Client: The target is a bacterial DUF306 domain-containing protein, with this sequence: MKKFGVALASLAFFVGCASHNGADKMEGEVMKTLSLEGQNLKIEKIVISGKSFNPENMEENPNISFDKDKFYGFAGCNRFFGNYEKKDMNIQIDGAASTQMLCHPQSVMEFESAFLMNFKGNFKIINEDGKIILEGNAAKIYLK

The starting design is a 67-residue minibinder: DDYIEPEQQFKIFKDKDGDTVIIAIEFFKKKDGTYDVRLYIMYKGKLNIYNFVANEEEKEKIIKLLQ

In silico complex, binder last:
């Protein structure tokens, strides 16, 4: 019944009185989560199995954009792109394809390789202090 | 050492149905003046990759078509 919630939901409080359970406590915090779509996000840092990789001395900062079902961006030397699927606060990355140029200095290629090799699988979307963190099993990707 | 600084181009647009088309291409110039070319097309969840050799004239024609 799609028509039931139109006007009532806009009035703002589900006053679950004193009998409301903990489920309602979390809604307001989750509603502040940034959408991934429509933004070009800088890749500030990645952490792979406890080791940090930071972009340094790059004319174009590594970055990523998401549309409805694809991602694309710049990893330091190469352009990359691939498919993703979002369900709630999780995304599934089907792996990234990229161009295969070589750049200097070596640290650029080290950052790019660490990112592209580990940007696959499931990631939880975490919104913290105006940043987005994609948290996977072996990798954390810090976006801003 | 054998490669002159490679070029890449990247074009993203939506088709009339709203599906995203991603085209990437890279050119690696070889000592003989020809290019190893790699063309990537991602469309409707499928990635197709094409590898071929092009001369300077062919490279220029390809770049013109992507503009």
């Amino acid at each position: 019944m799609k028509k039931f919630g139109v006007a009532l939901a806009s009035l703002a409080f589900f006053v679950g009185c004193a009998s409301h359970n903990g489920a309602d406590k979390m809604e307001g915090e989750v509603m502040k989560t940034l959408s991934l779509e429509g933004q070009n996000l800088k890749i500030e840092k990645i952490v792979i199995s406890g080791k940090s990789f930071n972009p340094e001395n790059m004319e174009e900062n590594p970055n990523i954009s998401f549309d409805k079902d694809k991602f694309y961006g710049f990893a330091g030397c190469n352009r990359f792109f691939g498919n993703y699927e979002k369900k709630d606060m999780n995304i599934q990355i089907d792996g990234a394809a990229s161009t295969q140029m070589l750049c200097h200095p070596q640290s650029v290629m080290e950052f790019e390789s660490a990112f592209l090799m580990n940007f696959k699988g499931n990631f939880k979307i975490i919104n913290e202090d105006g940043k987005i963190i994609l948290e996977g099993n072996a990798a954390k990707i810090y976006l801003k | 050492d054998d490669y002159i600084e490679p070029e890449q181009q990247f074009k993203i647009f939506k088709d009339k149905d709203g599906d995203t088309v991603i085209i990437a291409i890279e050119f690696f110039k070889k000592k003989d003046g020809t290019y190893d070319v790699r063309l990537y097309i991602m469309y409707k969840g499928k990635l197709n990759i094409y590898n071929f050799v092009a001369n300077e004239e062919e490279k220029e024609k390809i770049i013109k078509l992507l503009q």

How does it sit on the target?

Consultant: The prediction finds no reliable placement for it. Every structure and outcome we discuss is computed, and none is measured. Each new design is compared with the best so far, the incumbent.

Client: What does G18D do, in the binder's second strand?

Consultant: It is predicted to boost binding and becomes the incumbent. D18 only grazes target K68, and there is no dependable earlier pose for comparison. A negative charge near lysine may help, or replacing flexible glycine may steady the strand.

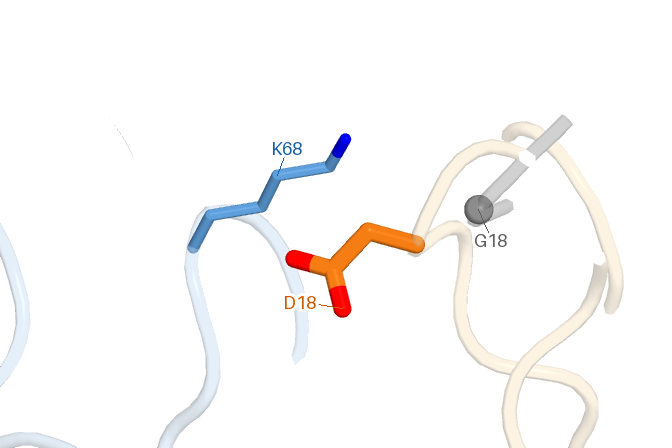
G18D beside target K68, with the old side chain gray, the new one orange and target residues blue. In every panel, a dashed line is a polar contact in that particular model; the text follows the consensus of the predictions, so the two can differ.

Client: And M42L, in the third strand?

Consultant: That is predicted to be neutral, so the incumbent stays. Leucine, hydrophobic like methionine, rests against the same target residues, K70, F81 and G82. The pose shifts, and binder L47 loses its packing with target F81.

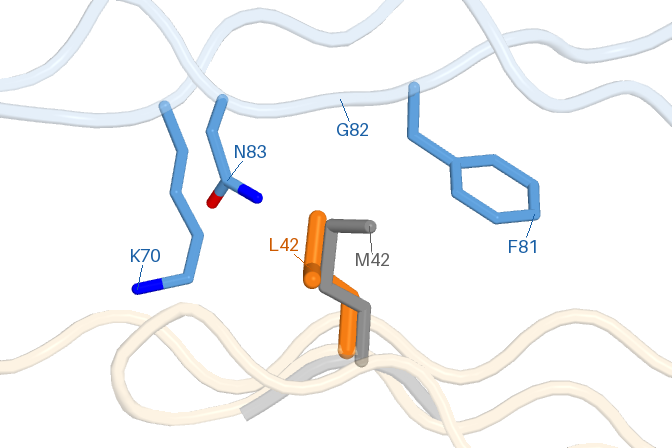
M42L with target K70, F81, G82 and N83.

Client: What about K14R, in the first strand?

Consultant: It comes out level in the prediction and is not kept. Both side chains are positive, and either forms a salt bridge with target D67.

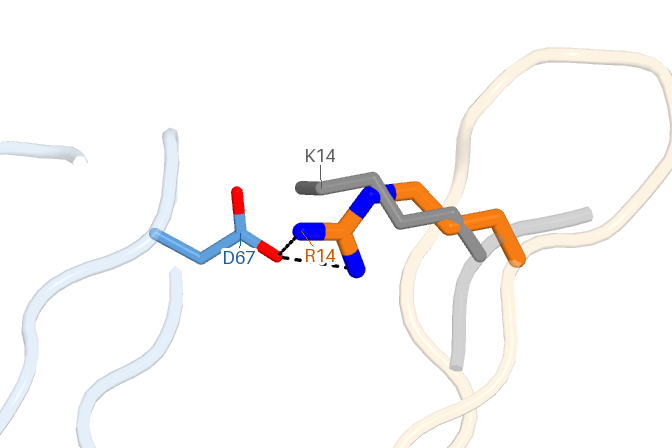
K14R with target D67.

Client: How does P6Q fare, in that same strand?

Consultant: It is expected to enhance affinity greatly, making this design the incumbent. Proline lies against target M101. Glutamine keeps that contact and adds a hydrogen bond to the backbone of target L102, which proline's ring cannot make. That bond, perhaps with a more regular strand, plausibly outweighs the packing lost between binder I22 and target K70 and between binder L47 and target F81.

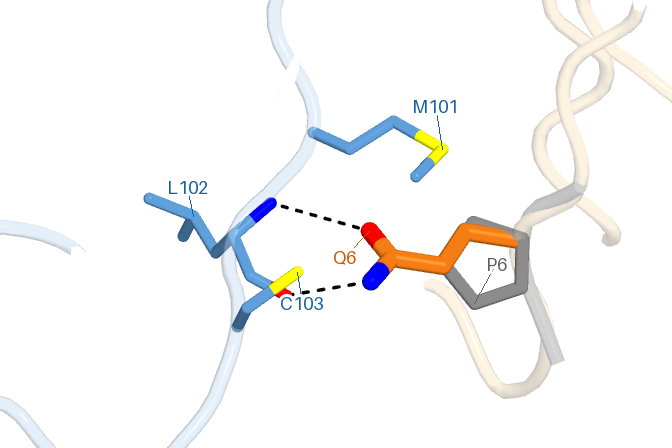
P6Q with target M101, L102 and C103.

Client: What does M42L do on this background?

Consultant: Again it is predicted to be neutral and is left out. Either residue covers target K70, F81 and G82. Elsewhere, binder T20 gains a backbone hydrogen bond to target K70, binder I22 packs against that lysine, and binder Y40 bonds to the backbone of target S98. Added contacts alone do not guarantee a better prediction.

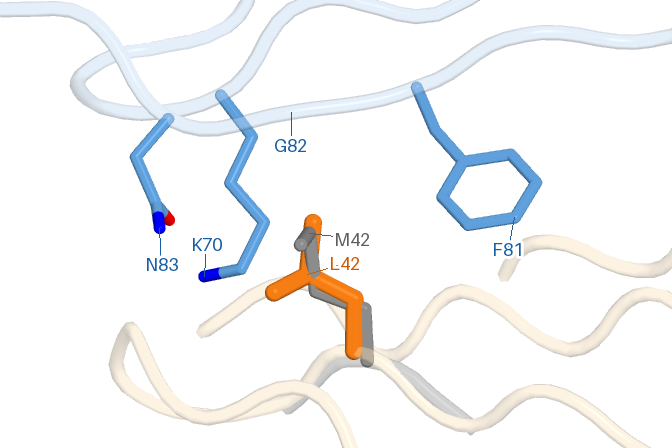
M42L against target K70, F81, G82 and N83.

Client: What about Q6L+E26D+Y43R, across the first three strands?

Consultant: This design comes out far behind in the prediction and is dropped. L6 still meets target M101, but its hydrocarbon side chain cannot bond to the L102 backbone. D26 retains glutamate's contacts with target T99 and Q100, and position 43 only brushes target K70 either way.

The pose also moves: binder F28 leaves target M101, binder D19 switches its salt bridge from target K68 to K70, and binder Q8 trades target C77 for N78 and T99. The lost bond at position 6 is a reasonable suspect, but no mutation is isolated.

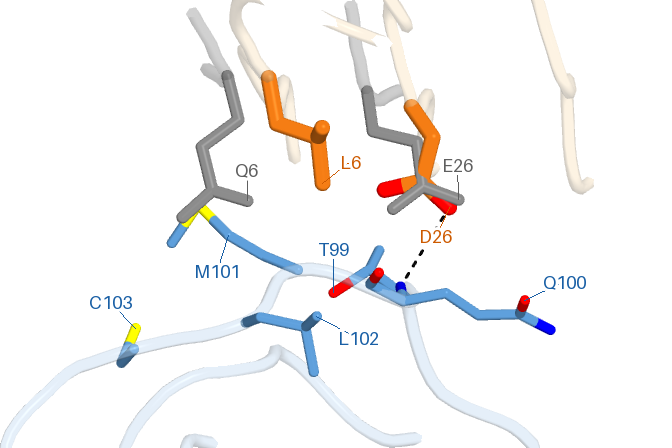
Q6L and E26D with target T99, Q100, M101, L102 and C103.

Client: And N51D, in the fourth strand?

Consultant: Affinity is expected to stay about the same, so N51 remains. Neither residue has a lasting contact with the target, which probably leaves the added charge little to act on.

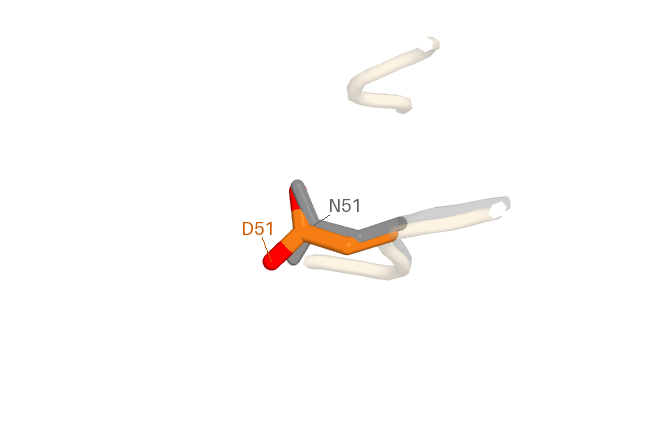
N51D, with no target residue near enough to draw.

Client: How does Q6G+M42N+A54V do?

Consultant: It is predicted to be strongly deleterious, and the incumbent stands. No reliable pose remains. Glycine removes the side chain that reaches target M101 and L102, while asparagine puts a short polar group where methionine covers target K70, F81 and G82. Either could be costly. Binder A54, in the fourth strand, has no stable target contact, though its mutation cannot be cleared of blame.

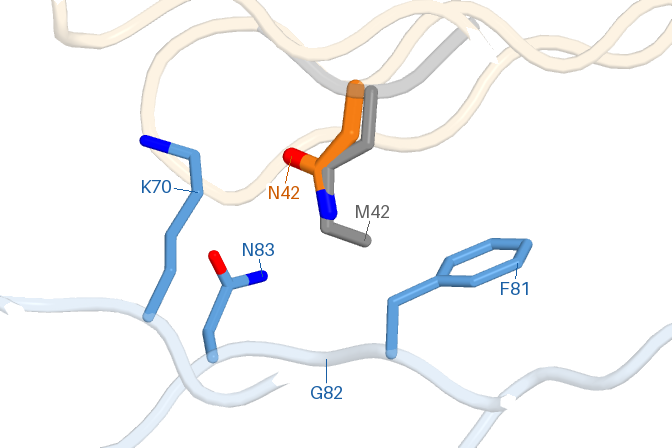
M42N placed on the earlier design's pose, with target K70, F81, G82 and N83.

Client: What does I25V do, in the second strand?

Consultant: The prediction puts it level with the incumbent, which stays. Neither residue consistently touches the target, and both are branched hydrophobics that suit a strand.

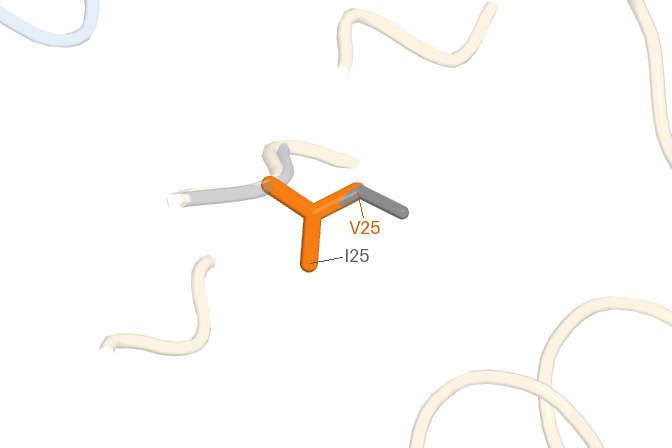
I25V, with no target residue within drawing range.

Client: And L47I, in the fourth strand?

Consultant: It is predicted to leave binding about unchanged and is not carried forward. Leucine skims target F81 and A97, whereas isoleucine packs more fully against F81. Binder M42 also gains contact with target N83, without evident benefit.

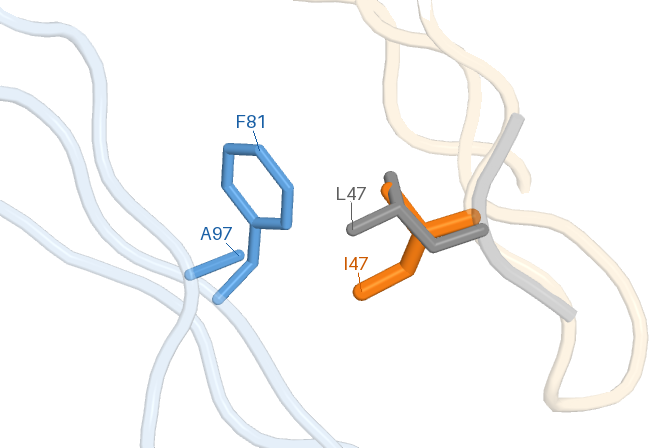
L47I with target F81 and A97.

Client: What happens with F10M+I12V+M42L?

Consultant: The combination is predicted to be beneficial, and all three mutations enter the incumbent. In the first strand, F10 lies against target Y72, R79 and F81, while M10 lies against Y72, G73 and R79. V12 keeps isoleucine's contact with target Y72, and L42 keeps methionine's partners.

Binder Q8 now packs against target R79, and binder T20 gains contact with target D67 and a backbone hydrogen bond to K70. Slimmer side chains may let the strands settle closer. M42L alone is neutral on earlier backgrounds, which points toward the other mutations or a joint effect.

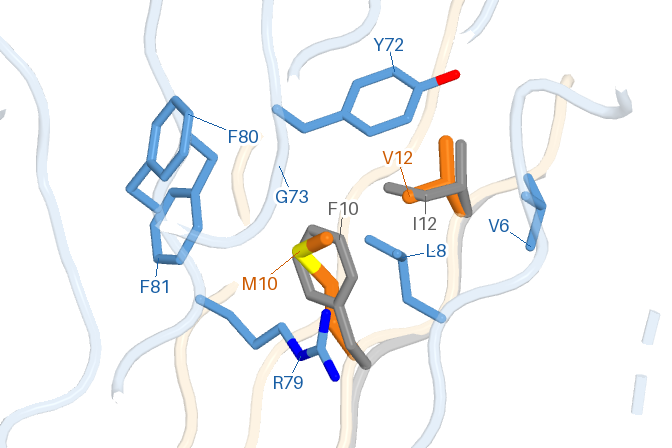
F10M and I12V, with the old binder placed on the new pose, near target Y72, G73, R79 and F81.

Client: What about Q6G+V12P+I63V?

Consultant: This is predicted to diminish binding sharply and is discarded. The design has no dependable placement. Glycine cannot supply glutamine's side-chain contacts with target M101 and L102. Proline, replacing the valine against target Y72, lacks a backbone NH and may disrupt the strand. Binder I63, in the helix, has no lasting target contact. Their separate effects are unresolved.

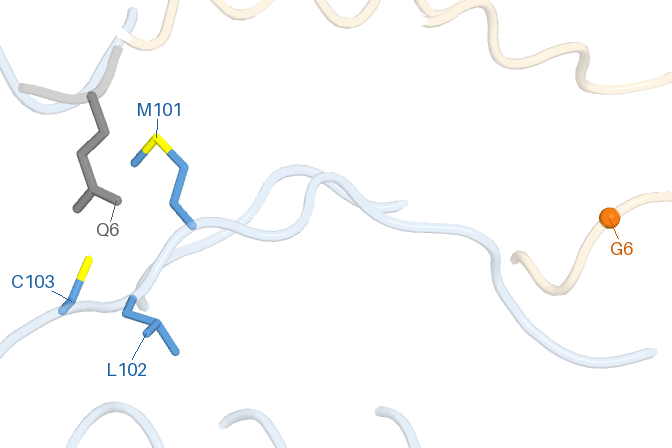
Q6G placed on the earlier design's pose, with target M101, L102 and C103.

Client: And M10R+A24T+L42A?

Consultant: It comes out far behind in the prediction, so the incumbent holds. There is no trustworthy pose to inspect. Arginine brings positive charge to where M10 meets target R79, threonine enlarges the second-strand alanine facing target F81, and A42 lacks leucine's reach toward target K70, F81 and G82. Repulsion, crowding and lost packing could each contribute.

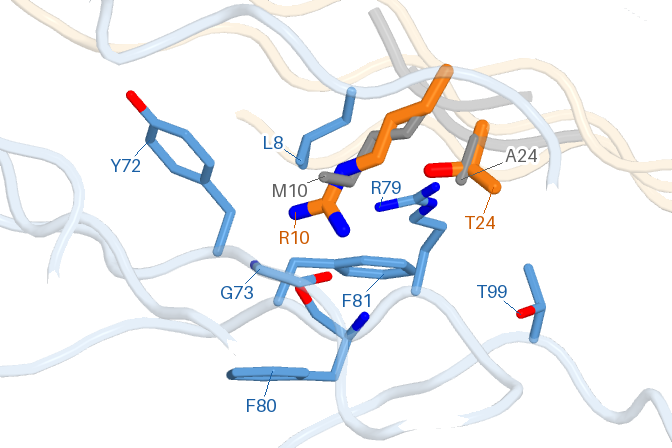
M10R and A24T placed on the earlier design's pose, near target Y72, G73, R79, F81 and T99.

Client: How does E7Q+R38K+N51D fare?

Consultant: Together they are predicted to be neutral, and none is kept. Position 7 only grazes target M101 either way, and position 51 still has no stable partner. In the third strand, K38 loses arginine's hydrogen bond to target Q100, suggesting that this bond is dispensable.

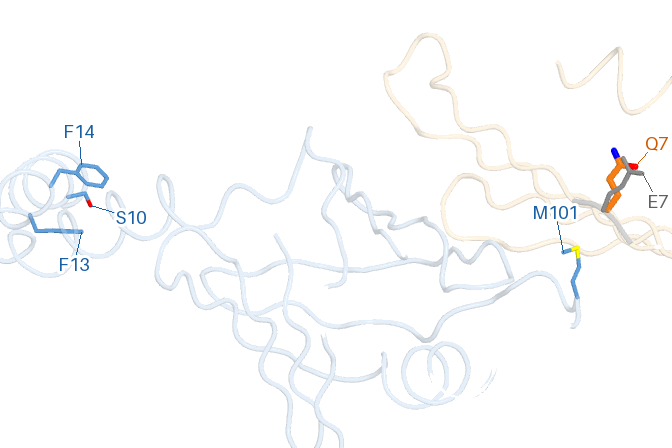
E7Q with target S10, F13, F14 and M101.

Client: What does A24Y do?

Consultant: It is expected to reduce affinity greatly and is rejected. Alanine's methyl group sits against target F81, and with tyrosine no reliable pose emerges. The likely reason is that an aromatic ring needs more room than this spot offers.

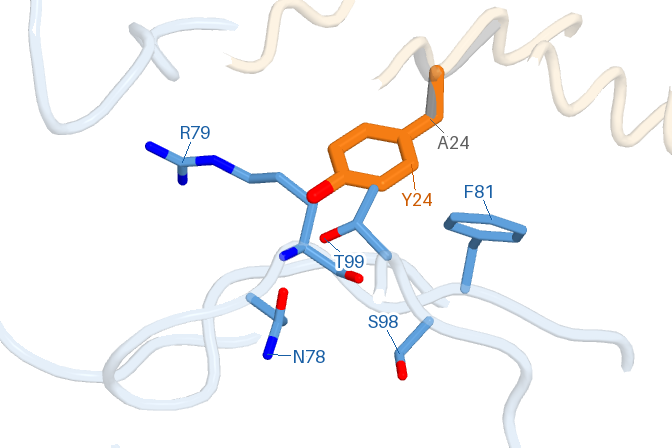
A24Y placed on the earlier design's pose, with target N78, R79, F81, S98 and T99.

Client: And E26K, further along the second strand?

Consultant: That is predicted to be strongly deleterious, so E26 stays. Glutamate rests on target T99 and hydrogen-bonds to the Q100 backbone. Lysine touches target T99 and M101 but loses the bond, and binder L42 comes away from target F81. This loop seems to want a hydrogen-bond acceptor, which lysine's side chain cannot provide.

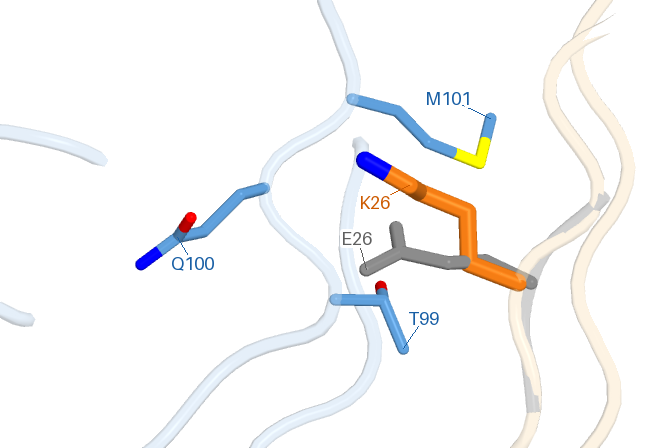
E26K with target T99, Q100 and M101.

Client: What about D18N?

Consultant: It comes out about even in the prediction, and D18 is retained. Both residues only brush target K68. Since removing the charge matters little, the earlier gain from G18D may owe more to replacing glycine than to charge attraction.

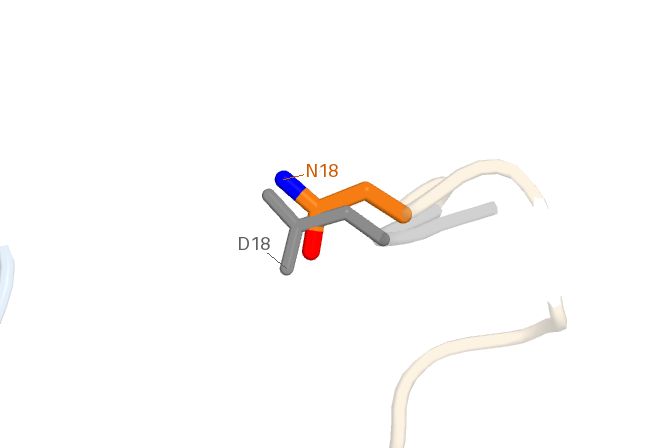
D18N, with no target residue close enough to show.

Client: How does A24E do?

Consultant: It is predicted to diminish binding greatly and is not adopted. Glutamate keeps alanine's contact with target F81 and also reaches R79 and T99, but forms no salt bridge with R79. Binder M10 meanwhile loses target G73. As with tyrosine, excess bulk is a plausible cause, perhaps compounded by partly burying a charge.

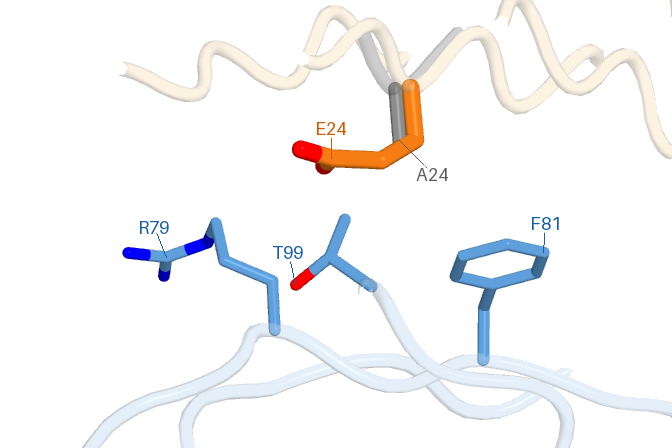
A24E with target R79, F81 and T99.

Client: Which design is best overall?

Consultant: The one carrying P6Q+F10M+I12V+G18D+M42L comes out far ahead of the start in the prediction, with a confidently modelled interface. Its sequence is: DDYIEQEQQMKVFKDKDDDTVIIAIEFFKKKDGTYDVRLYILYKGKLNIYNFVANEEEKEKIIKLLQ

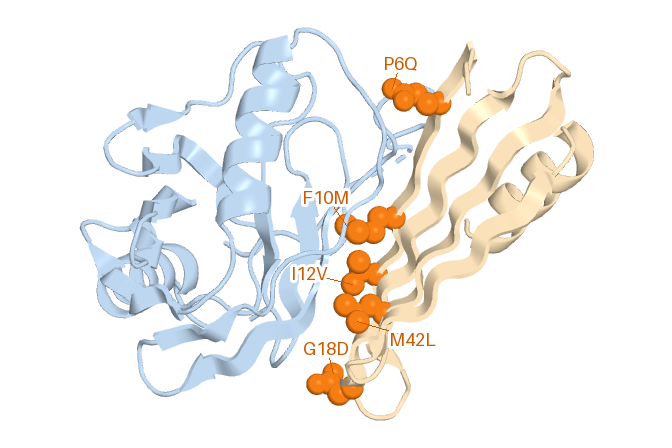
The final complex, with the target pale blue, the binder pale orange and side chains that differ from the start as orange spheres.

Client: So what does this target want from a binder?

Consultant: The predictions favor a sheet that lays modestly sized hydrophobic side chains across the target's strands around Y72 and F81. Binder M10, V12, I22, A24 and L42 form that surface, alongside the aromatic Y40. Position 42 accepts methionine or leucine, while alanine is favored over everything else tried at 24.

Polar contacts flank this patch. On one side, binder Q6, Q8 and E26 hydrogen-bond to the target backbone at L102, at C77 and R79, and at Q100 respectively, while binder F28 covers target M101. Single mutations support glutamine at 6 and glutamate at 26. On the other side, lysine or arginine at binder position 14 pairs with target D67, binder D19 pairs with target K68, and binder T20 bonds to target D67 and K70. The roles of binder positions 8, 19, 20, 22, 28 and 40 rest on modelled contacts alone.

The predictions most clearly disfavor large side chains at 24 and lysine at 26. The combined mutations also suggest avoiding glycine or leucine at 6, arginine at 10, proline at 12, and small or polar residues at 42.